Scientist: A lone tyrosine stands out in this mostly helical site on the N-terminal region of the type IV pilus assembly protein PilC, from Gammaproteobacteria.

The target sequence is: MATKQKKSVTYNWQGKDKSGNTSKGKIDAVDLATAKALLRKQGILPKKLAKESSLSLFSDKNAAIKPLDIAYFTRQIATMMRAGVPLLQGMDIVANGVEKTKVKELINDIRSSVNGGQDFAASLEGHPKYFDDLYCSLVSAGEQSGALETMLDRIATYKEKVESLKKK

The starting minibinder, 76 residues long, is: SSNPKANLTKAQILEFVPFLIEALADDKPDPANEKRLEALIKKHGADPKAAKFFRKILRLIQKANREVKRLEKANQ

The predicted pose of the binder on its target:
């Protein structure tokens, strides 16, 4: 996935427009410097300028947990564990990096359960709305065999594929 | 509980894990994978907890793969 992806992305800005009024908007650019230059060319003095990721900076923090959020969580944990990051630390990193409060709370609930001595699969079973029987069964198998990161990678790929297909 | 946690041996799980990984992947459902998993389940039939657990996973994977097929067809 995107090891060298230099495409135009959307940036959200907030600052003074050419009339001197505080304003906000969006602009497409290949990087931050280009976005800043384009805004200045339009007479806009950005006070804040940040990349809009798929679930990023201006997302509704109270938005409901979506299947794509679970795919993101799964992918991030799998990637971190392959790099040698322990599960608990990986969950802490992902929780601190997400903006959706409900996703952050879900991850922290799972992390607390694992920290309290529950298996990872058992902790996920406490949240069946988001982690179905397939998810939990595969995690259980991976956890018991030492192949958890590989299993999470496959689950992430599956969920990403399903979500991609649902988008049309 | 709804997902009984079987105390499987590590050897049992390690034998099944490669087939579980391949069965779920982006690959199309392969009847040969199902036959191989069924053979492994039968091989370990003396441990009914293990057999039940892997049959459950197999059925869930089959359901998941059918859903992917359905969605792919809808996107034609």
């Amino acid at each position: 996935m995107a090891t060298k992806q230099k495409k135009s992305v959307t940036y959200n800005w907030q600052g003074k427009d050419k009339s001197g009024n505080t304003s906000k908007g969006k602009i497409d650019a290949v990087d931050l410097a280009t976005a800043k230059a384009l805004l200045r060319k339009q007479g806009i003095l950005p006070k804040k300028l940040a990349k809009e990721s798929s679930l990023s900076l201006f997302s509704d923090k109270n938005a409901a947990i979506k299947p794509l959020d679970i795919a993101y969580f799964t992918r991030q944990i799998a990637t971190m564990m392959r790099a040698g990051v322990p599960l608990l630390q990986g969950m802490d990193i992902v929780a601190n990096g997400v903006e959706k409060t409900k996703v952050k709370e879900l991850i922290n609930d799972i992390r607390s359960s694992v920290n309290g001595g529950q298996d990872f699969a058992a902790s996920l079973e406490g949240h069946p709305k988001y982690f179905d029987d397939l998810y939990c069964s595969l995690v259980s198998a991976g956890e018991q065999s030492g192949a958890l990161e590989t299993m999470l990678d496959r689950i992430a790929t599956y969920k990403e594929k399903v979500e991609s297909l649902k988008k049309k | 509980s709804s997902n009984p946690k079987a105390n499987l041996t590590k050897a049992q799980i390690l034998e099944f894990v490669p087939f579980l990984i391949e069965a779920l992947a982006d690959d199309k459902p392969d009847p040969a994978n199902e036959k191989r998993l069924e053979a492994l389940i039968k091989k370990h039939g003396a441990d009914p907890k293990a057999a039940k657990f892997f049959r459950k996973i197999l059925r869930l994977i089959q359901k998941a793969n059918r859903e992917v097929k359905r969605l792919e067809k809808a996107n034609q």

How should I read the comparisons?

Colleague: Every structure and outcome here is computed rather than measured, so real binding may differ. That tyrosine is the target's Y158, and all the residues we discuss with numbers above 100 are the target's, while the rest are the binder's. Each variant is compared with the parent, the best design up to that point.

Scientist: What does E67R do, in the binder's third helix?

Colleague: It is predicted to bind better and becomes the parent. E67 has no steady target contact, while R67 lies near the target's K166, a like charge, which hardly explains a gain. Elsewhere, V17, F53 and I61 gain contacts as I13 and L24 lose some, so the benefit may be indirect.

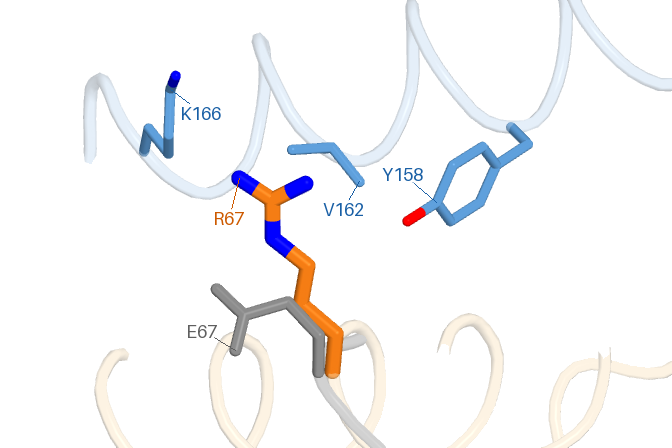
E67R is shown with the old side chain in gray, the new one in orange, and target residues Y158, V162 and K166 in blue. Throughout, dashed lines are the polar contacts of just the one model drawn; only those that persist from model to model count as bonds in the text.

Scientist: And L71W, a turn further along?

Colleague: That variant is predicted to bind worse. Leucine rests against the target's V162, L165 and K166, whereas tryptophan loses V162. The larger ring probably fits this patch less well.

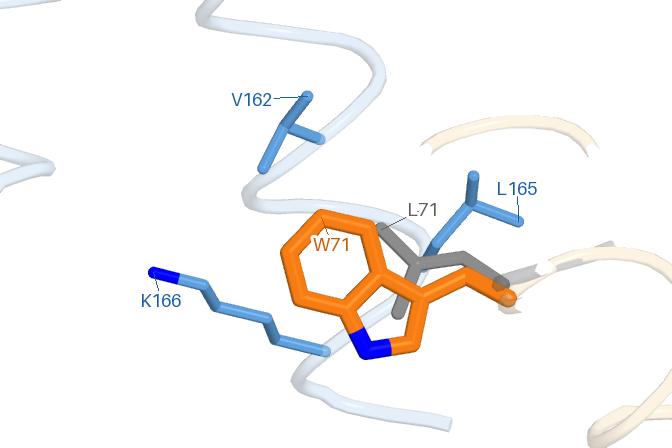
L71W is shown beside target residues V162, L165 and K166.

Scientist: What about I61L, in the same helix?

Colleague: Predicted binding is far worse. The side chain shifts from the target's L138 to L134, and the binder's K56 loses its salt bridge to D133. The two residues are equal in size, so the position of the branch may matter.

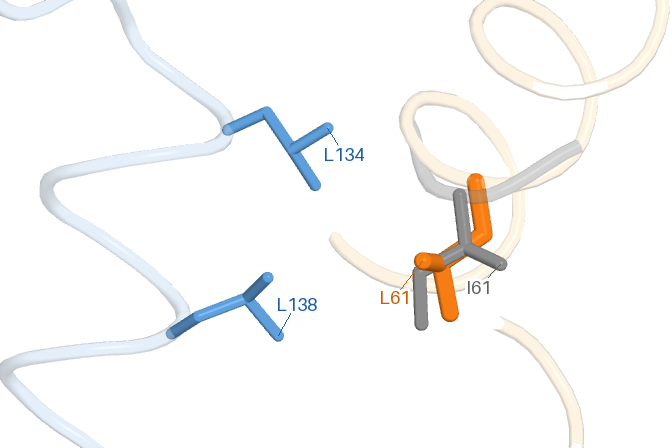
I61L is shown with target residues L134 and L138.

Scientist: How does the loop change P29A fare?

Colleague: It is predicted to bind about the same, so the parent stays. Neither proline nor alanine makes lasting contact with the target.

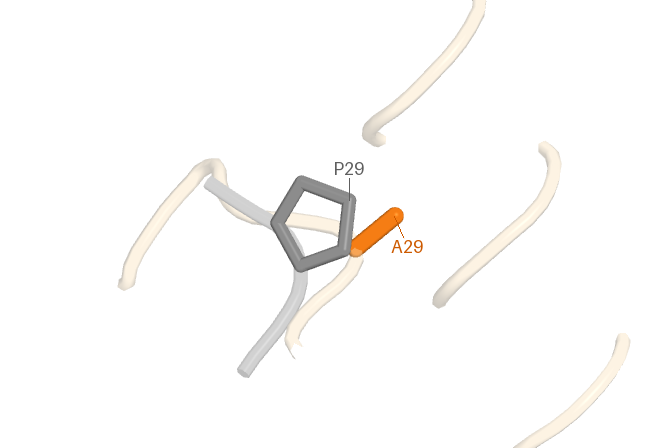
P29A is shown, with no target residue near enough to draw.

Scientist: And N75Y, at the end of the third helix?

Colleague: It is predicted to bind far worse. Asparagine hydrogen bonds to the backbone of the target's L165 and touches K168; tyrosine keeps only the K168 contact. That bond may anchor the helix end, since F53, K56 and I61 also lose contacts.

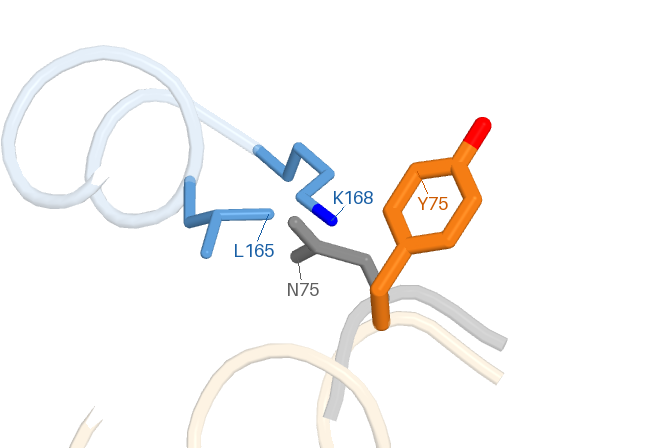
N75Y appears beside target residues L165 and K168.

Scientist: What happens with R67Q?

Colleague: The prediction is far worse binding, so R67 stays. Glutamine trades the nearby like charge of K166 for a hydrogen bond to the target's Y158, which looks favorable. The contacts don't explain why arginine outranks both glutamine and glutamate.

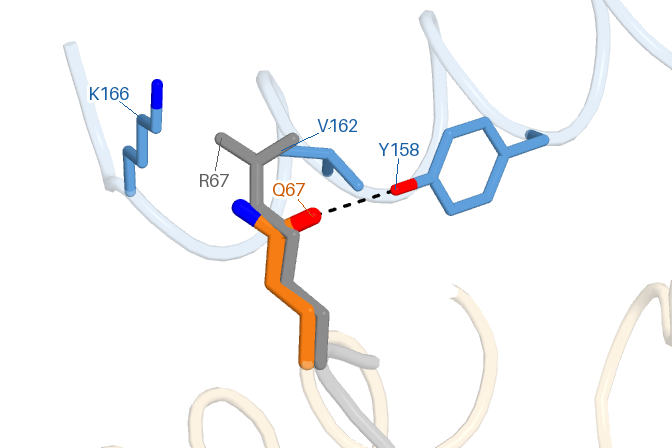
R67Q is shown with target residues Y158, V162 and K166.

Scientist: What about N3K, in the N-terminal loop?

Colleague: Predicted binding is essentially unchanged, and the change is not kept. Asparagine hydrogen bonds to the target's E125, S137 and the backbone of C136, while lysine merely leans on E125. A new bond from the binder's A6 backbone to Q144 may compensate.

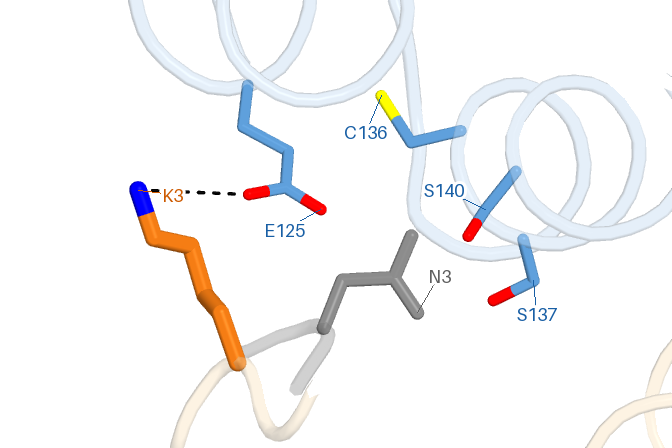
N3K appears with target residues E125, C136, S137 and S140.

Scientist: And V68I, back in the third helix?

Colleague: It is predicted to bind about as well as the parent, which keeps valine. Valine already meets the target's Y158 and K161, and isoleucine also reaches V162 and L165. Touching more residues need not improve a design.

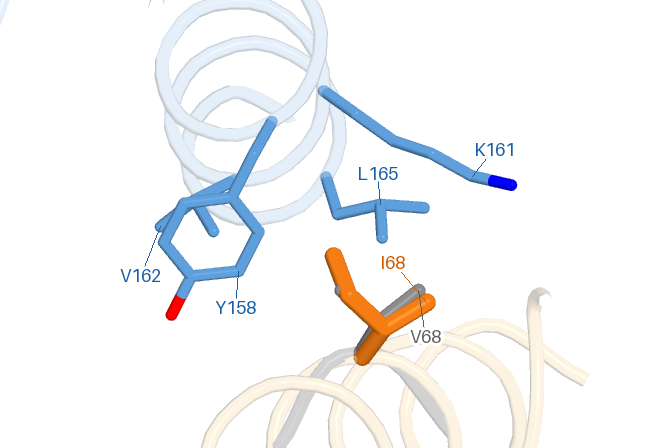
V68I is shown among target residues Y158, K161, V162 and L165.

Scientist: Next door, what does K69E do?

Colleague: This variant is predicted to bind better, making E67R+K69E the parent. Neither residue has a steady target contact. Elsewhere, L24 regains the target's Y158 and I61 loosens from L138. A negative charge might suit this lysine-rich end of the target, but no direct contact establishes that.

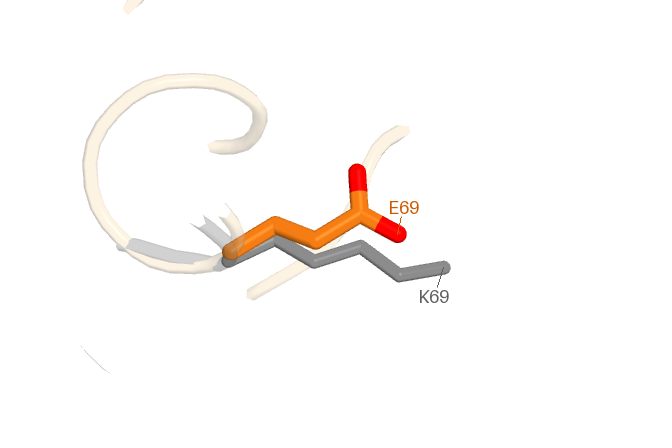
K69E is shown, with no target residue close enough to include.

Scientist: How does I61V compare with that parent?

Colleague: It is predicted to bind far worse. Both side chains only graze the target's L134 and L138, yet the K56 salt bridge to D133 and the A25 contact with R154 disappear. Isoleucine's shape may help position the surrounding interface.

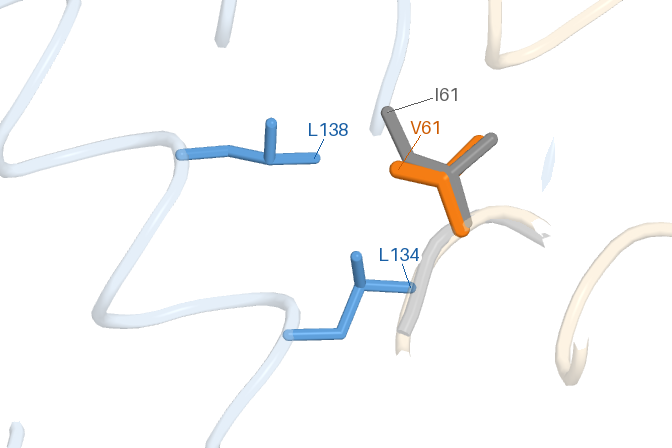
I61V is shown with target residues L134 and L138.

Scientist: And I61L, now with K69E present?

Colleague: Again, predicted binding is far worse. Leucine settles against the target's L134, which isoleucine only brushes, and L24 gains L138. Those contacts don't explain the drop, but every comparison here suggests a need for isoleucine's particular size and branching.

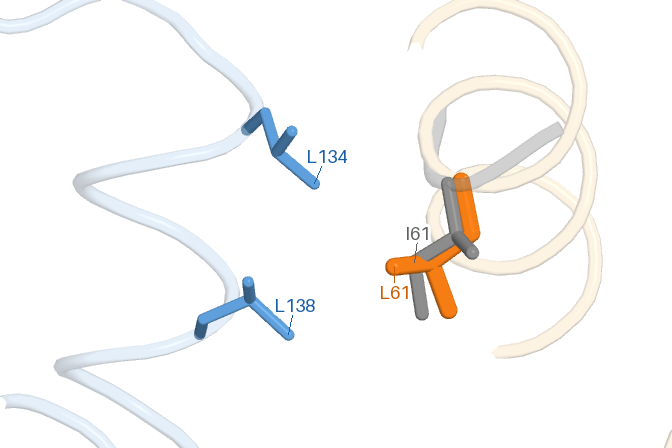
I61L appears beside target residues L134 and L138.

Scientist: In the first helix, what about I13E?

Colleague: Predicted binding stays about level, and isoleucine is retained. Both residues lie against the target's S145, a polar neighbor that may help make a charge tolerable.

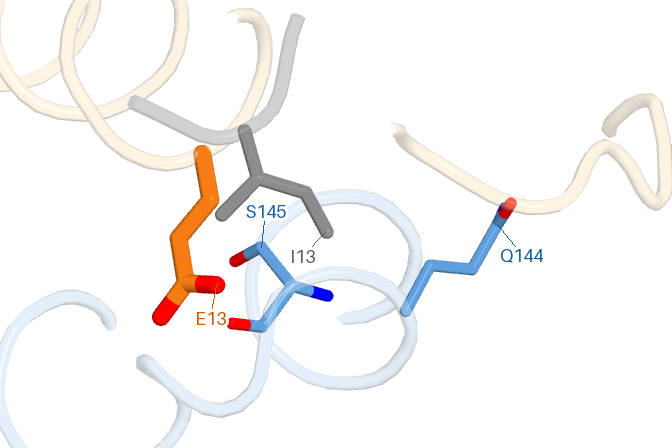
I13E is shown with target residues Q144 and S145.

Scientist: What does E72F do, late in the third helix?

Colleague: It is predicted to bind worse. Glutamate forms a salt bridge with the target's K161 and rests on L165. Phenylalanine cannot pair with that charge and scarcely reaches L165, so it seems to offer little in return.

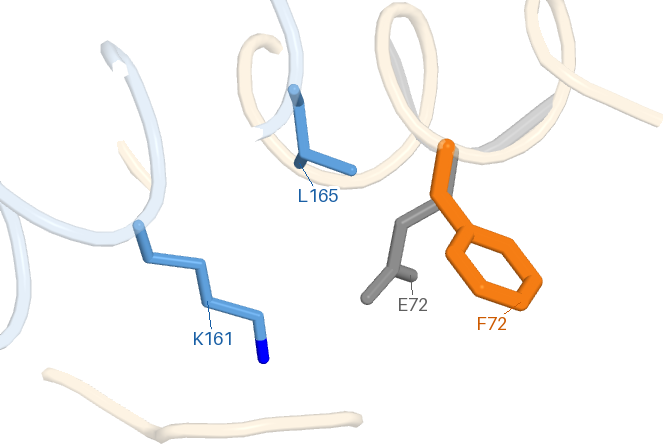
E72F appears with target residues K161 and L165.

Scientist: And I57R, earlier in that helix?

Colleague: Far worse binding is predicted. Arginine keeps isoleucine's contact with the target's S137 and adds a hydrogen bond to its backbone, but neighboring K56 loses its salt bridge to D133. A long, charged side chain is probably awkward so near the target's hydrophobic L138.

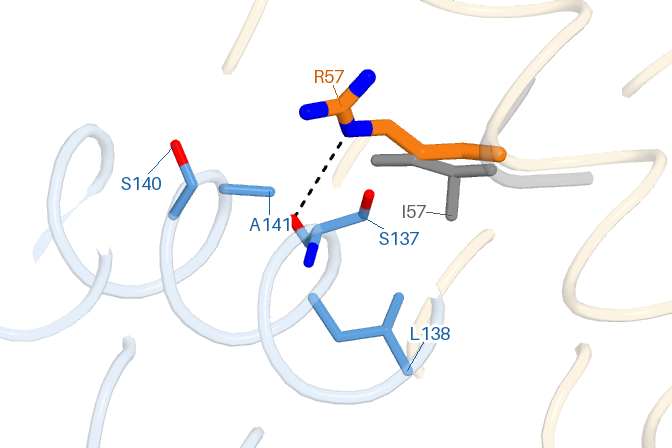
I57R is shown with target residues S137, L138, S140 and A141.

Scientist: How about K5L, in the N-terminal loop?

Colleague: It is predicted to bind better and joins the parent. Lysine's salt bridge with the target's D119 gives way to leucine lying against Q144. N3 also gains a hydrogen bond to Q144, K10 meets S145 and I13 meets A141, although I21 loses M151. Settling against this stretch of the target may be worth more than the salt bridge.

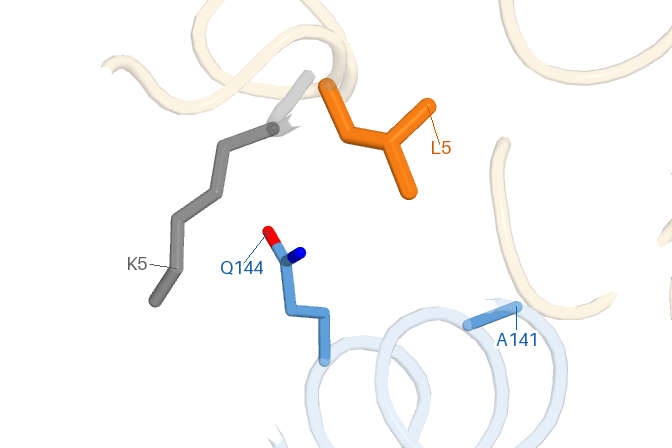
K5L is shown near target residues A141 and Q144, with the old binder laid onto the new pose.

Scientist: And K10L, in the first helix?

Colleague: That one is predicted to bind far worse. Lysine touches the target's S145, while leucine finds no steady partner. Nearby, I13 loses A141 and Q144, and L14 loses S145. Lysine's long, flexible side chain may help seat the helix at this polar patch.

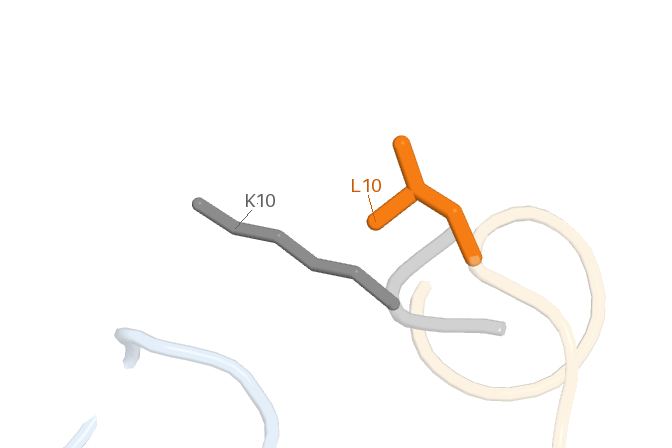
K10L is shown with the old binder laid onto the new pose and no target residue near enough to draw.

Scientist: What about A25P, at the far end of that helix?

Colleague: It is predicted to bind worse. Alanine sits against the target's R154; proline makes a backbone hydrogen bond to it and touches Y158. Meanwhile, V68 loses Y158 and L71 loses V162. Proline's constrained backbone may reshape the helix end at the third helix's expense.

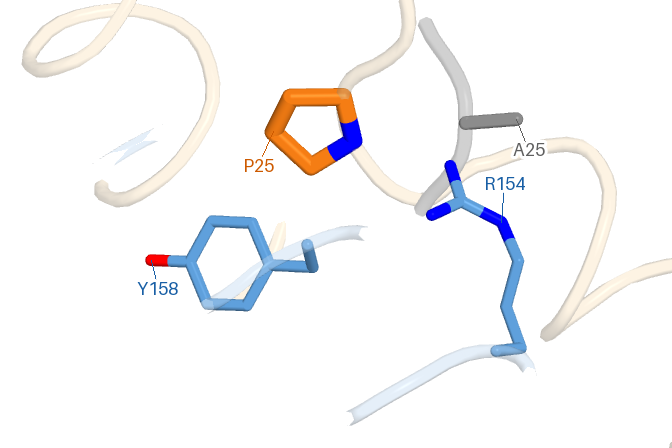
A25P appears with target residues R154 and Y158.

Scientist: Which design comes out best overall?

Colleague: K5L+E67R+K69E, which is predicted to bind far better than the start, with a confidently modelled interface.

Its sequence is: SSNPLANLTKAQILEFVPFLIEALADDKPDPANEKRLEALIKKHGADPKAAKFFRKILRLIQKANRRVERLEKANQ

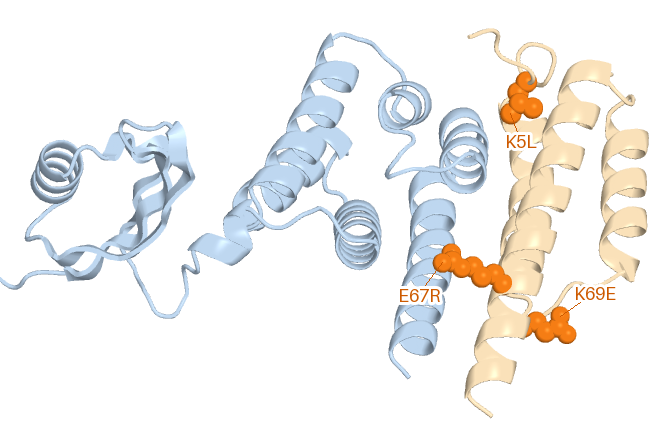
The final complex is shown with the target in pale blue, the binder in pale orange, and side chains that differ from the start as orange spheres.

Scientist: So what does this target want from a binder?

Colleague: The predictions favor two helices presenting mostly hydrophobic side chains. On the binder's first helix, V17, L20, I21 and L24 cover the target around L138, M151, R154 and Y158. On the third, I57 and L60 meet the stretch from D133 to L138, A64 and V68 lie against Y158, and L71 fits by V162 and L165. Position 61 favors isoleucine despite its light contact.

Around that core, they favor salt bridges from the binder's K56 to D133 and from D27 and E72 to K161, plus an asparagine at 75 to reach the target's backbone. They also prefer leucine at 5 and lysine at 10, beside Q144 and S145, and, for less evident reasons, arginine at 67 and glutamate at 69. Positions 3, 13, 29 and 68 tolerate the changes tried.

They argue against aromatic replacements at 71, 72 and 75, arginine at 57, leucine at 10, proline at 25, glutamine at 67, and even a swap as mild as leucine or valine at 61.